# Minibinder mutations against a Gfo/Idh/MocA family oxidoreductase

The target is a Gfo/Idh/MocA family oxidoreductase from Bacillota, possibly a single domain of it.

Target sequence: MYKVGLIGCGNIFPMHAASVGLTPEAELAAVCDVKEERASQAGGRYQVPFYTDYKQMIEKEKLDAVHILTPHYLHPQMAIYAASKGVHVLTENR

Starting 81-residue binder: MVEVEVNGRRRFTLIPPPGAKPERILMKLSVFLMAIVLMSENPEEDARRGARELARRFGIDEEEVDRALERALRNKRRLLQ

The site includes the target's strand from His88 to Asn93, the helix around Ser19, and nearby Tyr2 and Asp64. All structures and binding effects here are computed, not measured. Mutations are in the binder, and each mutant is compared with the current lead, initially the starting design, which has no reliable modelled pose.

## Arg78Ile

Arg78, in the third helix, has no assignable contacts. Scoring Arg78Ile gives a neutral prediction. Trading charge for a hydrophobic side chain leaves the pose unresolved, and the lead stays.

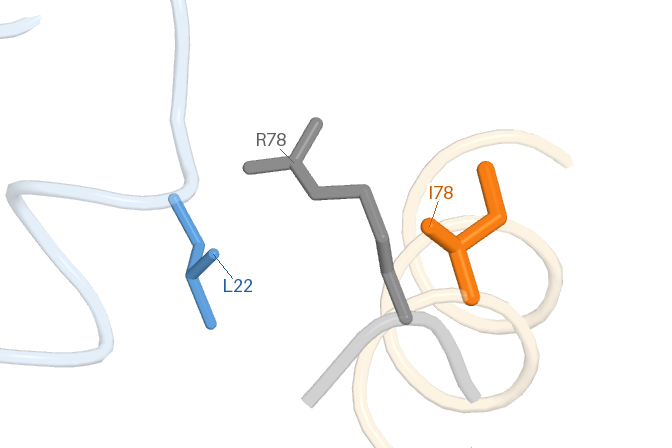
Arg78Ile near target Leu22, with the old side chain gray, the new orange and the target blue. These views use one predicted model apiece and draw its polar contacts as dashes; the description keeps to bonds found in a majority of the models.

## Phe12Gln and Leu38Arg

Phe12, in the second strand, and Leu38, in the first helix, likewise have no known partners. Once both are replaced, predicted binding weakens. No pose emerges to explain why, though both changes remove hydrophobic surface.

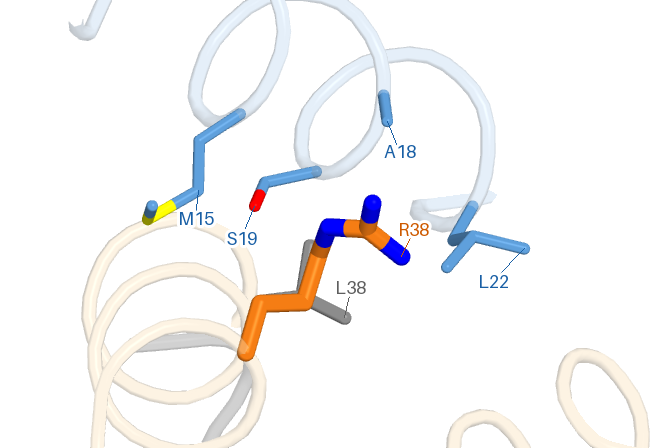
Leu38Arg with target Met15, Ala18, Ser19 and Leu22.

## Phe12Leu

Here the still unplaced Phe12 changes alone. Predicted affinity goes up, making this the current lead. A pose appears with Leu12 against target Glu92, perhaps because a smaller hydrophobic residue lets the strand settle.

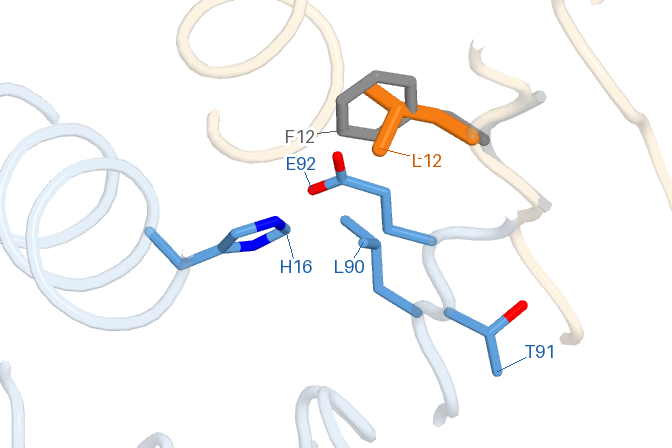
Phe12Leu with target His16, Leu90, Thr91 and Glu92.

## Pro16Ser

Pro16, in the loop after the second strand, grazes target His88. The verdict on Pro16Ser is a large predicted loss. The pose becomes unreliable, possibly because proline's ring was restraining the loop.

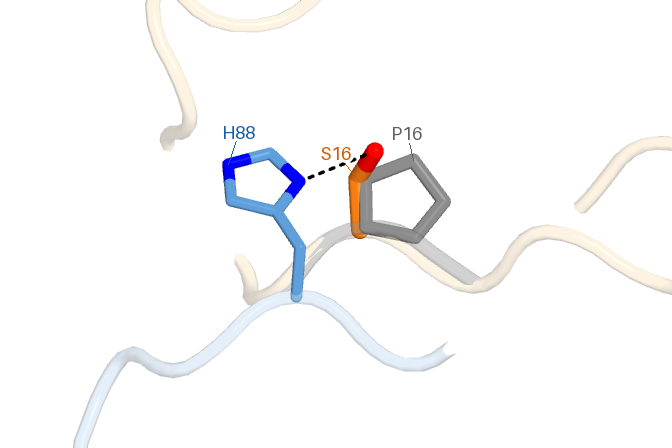
Pro16Ser with target His88.

## Ala35Leu

Ala35, in the first helix, lightly contacts target Met15 and Ser19. With Ala35Leu, the predicted interaction is about the same. Leucine packs against target Met15, His16, Ser19 and Leu90, but binder Arg24 leaves target Tyr2, so gains and losses may cancel. The lead stays.

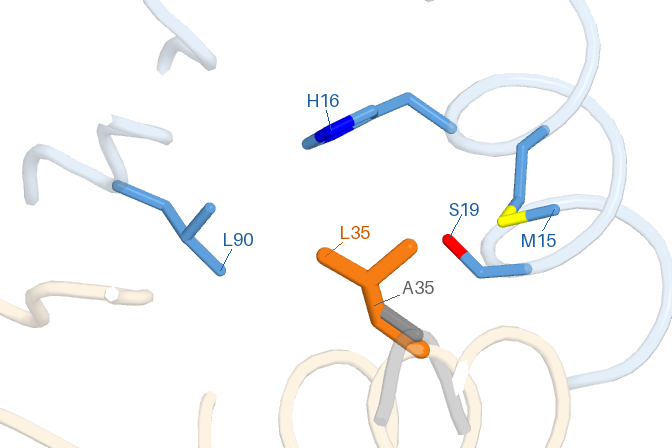
Ala35Leu with target Met15, His16, Ser19 and Leu90.

## Pro17Ser and Leu38Val

Loop residue Pro17 rests on target Gly86, Val87 and His88, and Leu38 on target Met15, Ala18, Ser19 and Leu22. Predicted affinity drops sharply. No dependable pose remains, and either reduction in nonpolar packing could be responsible.

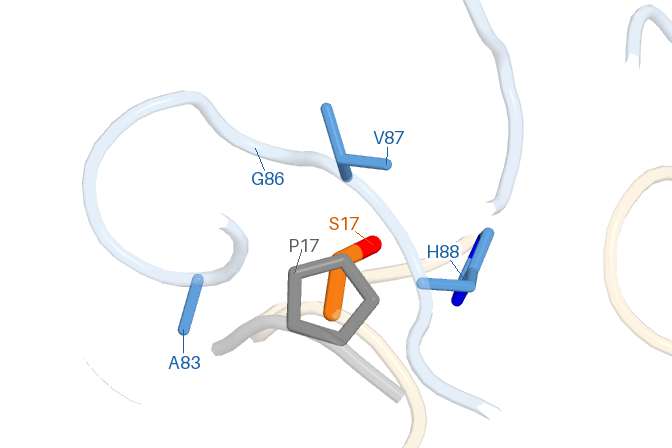
Pro17Ser with target Ala83, Gly86, Val87 and His88.

## Val31Ile and Met34Gln

In the first helix, Val31 touches target Thr23, and Met34 touches target Ser19 and Leu22. The pair scores as a predicted gain and joins the lead. Neither new residue holds a steady contact. The binder shifts instead: Leu14 meets target Leu90, Pro18 meets target Ala83, and Lys21 forms a backbone hydrogen bond with target His88. The benefit may come from this repositioning.

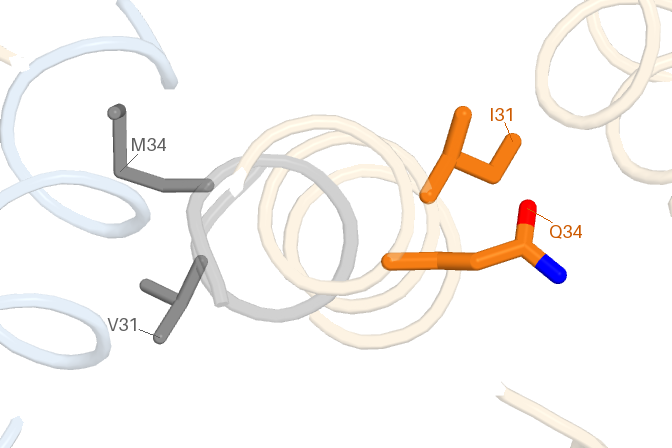
Val31Ile and Met34Gln, with the old binder overlaid on the new pose and no target residue close enough to draw.

## Thr13Glu and Leu79Phe

Thr13 pairs backbones with target Thr91 and hydrogen-bonds to target Asn93, while Leu79, in the third helix, has no steady partner. Once both change, the predicted interaction is badly undermined. Glu13 keeps those bonds and Phe79 reaches target Ala18 and Gly21, so the contacts leave the loss unexplained.

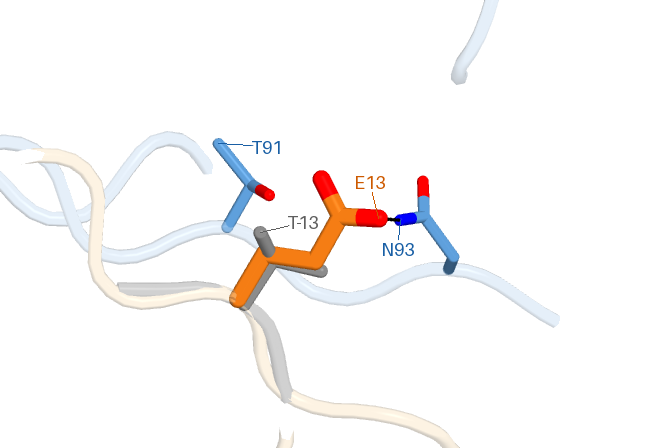
Thr13Glu with target Thr91 and Asn93.

## Arg10Lys

Strand residue Arg10 forms a salt bridge with target Glu92 and lies against target Arg94. Predicted affinity goes down. Lysine only brushes target Asn93, suggesting that the bridge needs arginine's reach and broad guanidinium group as well as its charge.

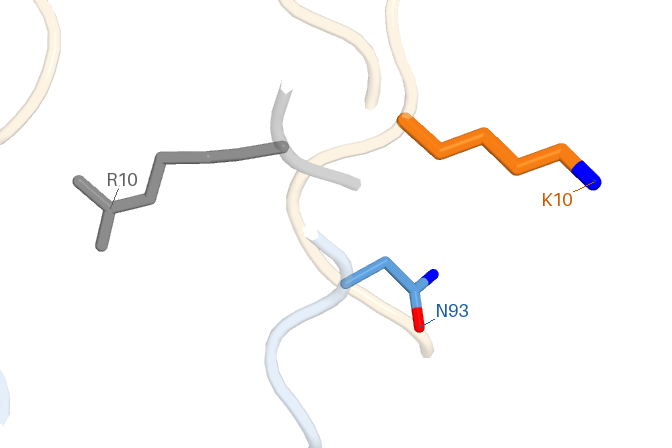
Arg10Lys with target Asn93, the old binder overlaid on the new pose.

## Arg11Lys and Ile25Phe

Arg11 pairs backbones with target Asn93, and Ile25, in the first helix, contacts target Tyr2 and Glu25. The verdict is a large predicted loss. The model no longer places the binder reliably. Phenylalanine may crowd the interface, but its effect cannot be separated from lysine's.

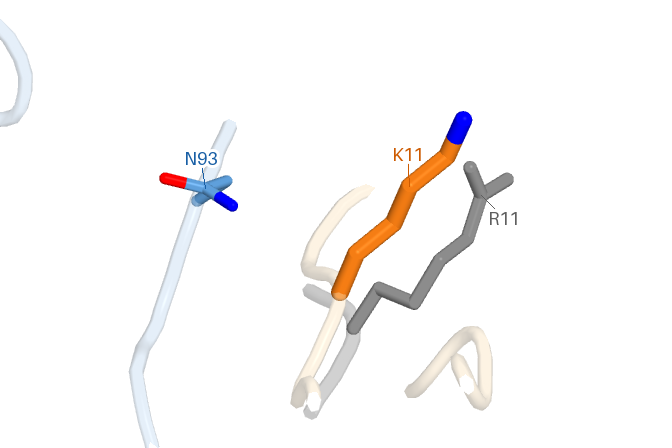
Arg11Lys with target Asn93.

## Ile15Val and Phe32Tyr

Ile15 packs and pairs backbones with target Val89, while Phe32 lies on target Ser19, Leu22 and Thr23. With both mutations, predicted binding is preserved. Val15 keeps the backbone bond without the packing, Tyr32 keeps the same partners, and binder Pro17 gains target Ala83. These conservative changes seem tolerated but are not carried forward.

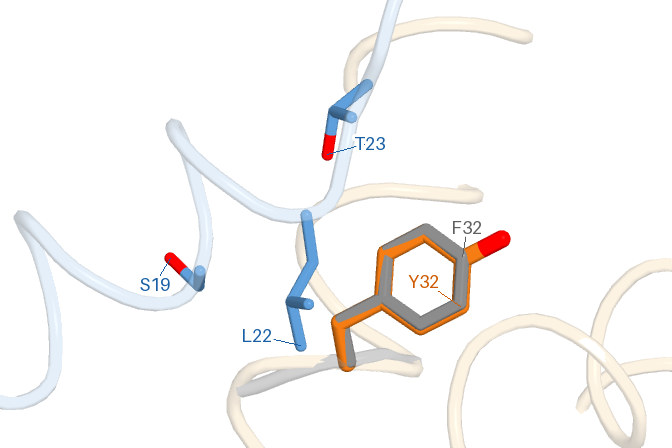
Phe32Tyr with target Ser19, Leu22 and Thr23.

## Leu12Phe and Ala35Leu

Leu12 sits against target Glu92, and Ala35 now has no steady contact. Predicted affinity rises, giving a new lead. The restored Phe12 still meets Glu92 and Leu35 stays unengaged, while binder Arg71 gains packing and a hydrogen bond with target Leu22. The effect may be indirect, and leucine's earlier advantage at 12 seems context dependent.

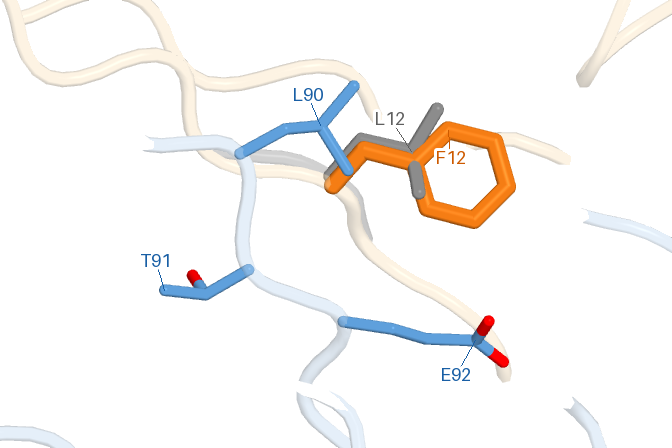
Leu12Phe with target Leu90, Thr91 and Glu92.

## Arg11Asn and Glu23Gln

Arg11 pairs with target Asn93, while Glu23, in the first helix, hydrogen-bonds to target Tyr2 and touches target His88. These mutations score as a large predicted loss. Both positions keep their contacts, but binder Leu26 loses target Tyr2 and Ala65, and Leu29 loses target Ser19. Removing the charges may unsettle the helix.

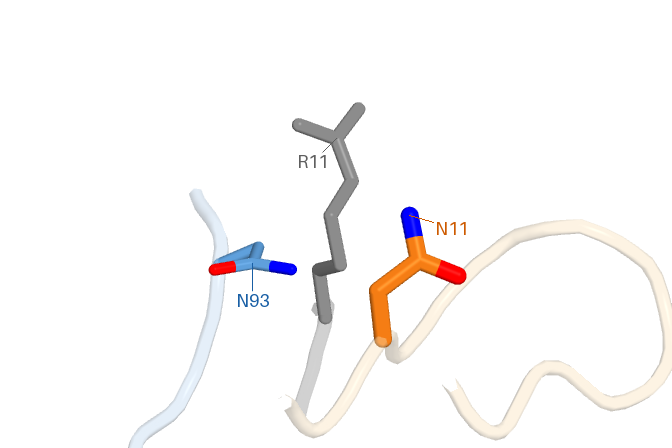
Arg11Asn with target Asn93.

## Pro16Ser

In the current lead, Pro16 still only grazes target His88. Once serine replaces it, the predicted interaction is much weaker. Ser16 hydrogen-bonds to His88, but binder Arg10 loses its bridge to target Glu92 and Leu26 leaves target Ala65. A looser loop may cost more than the new bond returns.

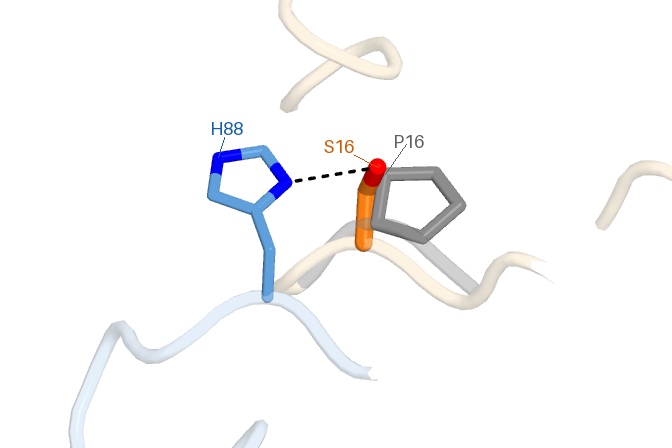
Pro16Ser with target His88.

## Arg11Trp and Ile36Phe

Arg11 pairs with target Asn93, and Ile36, in the first helix, covers target Met15, Ala18, Ser19 and Leu22. Predicted affinity falls. Trp11 keeps the backbone bond, but Phe36 has no stable contact and the pose shifts, pulling binder Leu14 off target Leu90. The ring may fit that helical surface poorly.

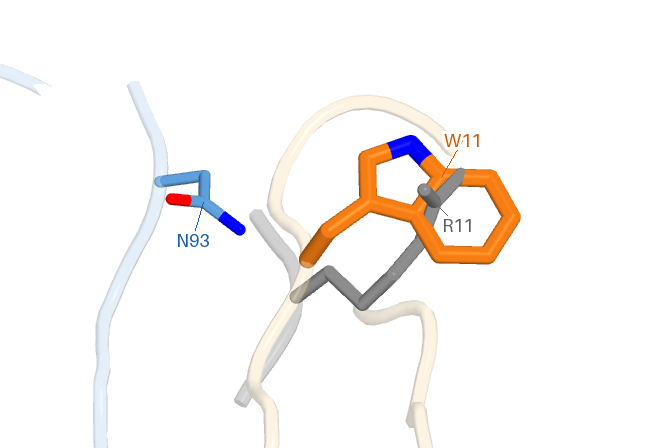
Arg11Trp with target Asn93.

## Pro16Ser and Lys28Ala

Pro16 skims target His88, and Lys28, in the first helix, forms a salt bridge with target Glu25. The verdict is a predicted gain, and both join the lead. In a shifted pose, Ser16 hydrogen-bonds to His88 and Ala28 packs against it. Binder Arg24 bridges to target Asp64, and Met27 meets target Tyr2 and Glu25. Since Pro16Ser alone fares badly in the same background, the small Ala28 probably permits an arrangement that suits serine, though it is untested by itself.

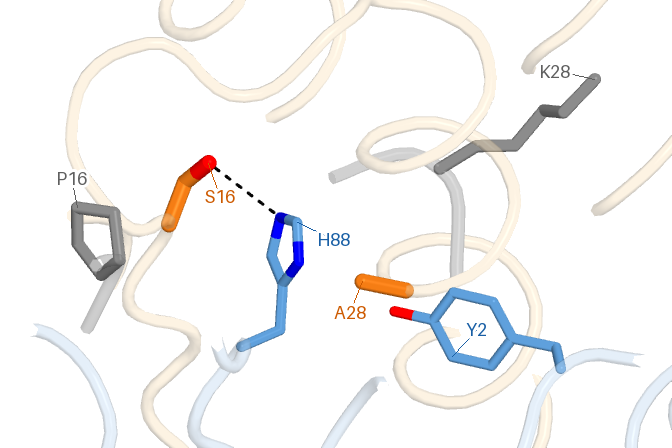
Lys28Ala and Pro16Ser with target Tyr2 and His88, the old binder overlaid on the new pose.

## Ile25Val and Ser30Ala

In the first helix, Ile25 lightly touches target His88, as Ser30 does target Thr23. With both trimmed, predicted binding weakens. Those light contacts persist and binder Arg71 gains a bridge to target Glu25, but Met27 loses target Ala26 and Ile31 loses target Val20. The two positions may help seat the helix.

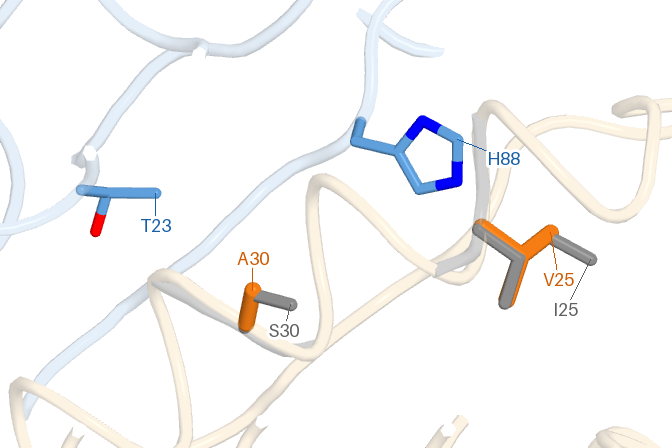
Ile25Val and Ser30Ala with target Thr23 and His88.

## The final design and what the target wants

The best design is the Pro16Ser and Lys28Ala mutant, which also carries Val31Ile, Met34Gln and Ala35Leu. It has a confidently modelled interface and is predicted to bind far better than the start.

Final sequence: MVEVEVNGRRRFTLISPPGAKPERILMALSIFLQLIVLMSENPEEDARRGARELARRFGIDEEEVDRALERALRNKRRLLQ

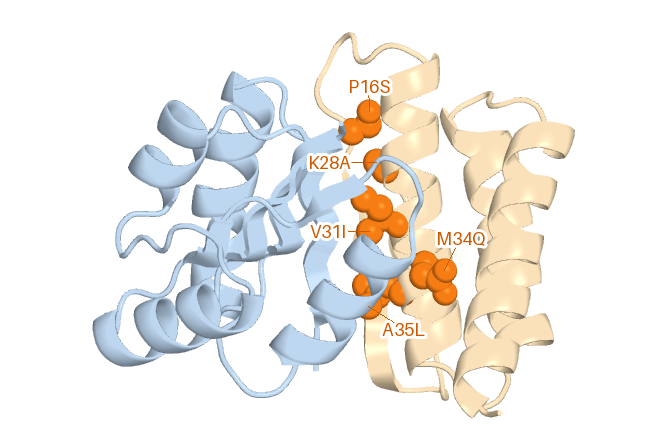
The final complex, with the target pale blue, the binder pale orange and side chains changed from the start as orange spheres.

The predictions favor a binder strand whose residues 11, 13 and 15 pair backbones with target Asn93, Thr91 and Val89. Along it, they favor arginine at 10 for target Glu92 and hydrophobic residues at 12 and 14 against target Glu92 and Leu90. Around target His88, they favor proline at 17 and serine at 16 together with a small residue at 28.

The first helix supplies mostly nonpolar packing. Met27 and Ile31 cover the area around target Tyr2, Phe32 meets target Leu90, and Gln34, Leu35, Leu38 and Met39 line the target helix from Met15 to Leu22. Polar residues secure the edges, with Arg24 bridging to target Asp64 and Asn75 bonding to the backbone of target Leu22.

The models disfavor lysine at 10 and serine at 16 while Lys28 remains. Replacing Arg11 or Leu38, or placing phenylalanine at 25 or 36, also accompanies predicted losses, although only in double mutants. An added contact is not enough by itself, since the predicted gains here tend to come with changes in how the whole binder sits.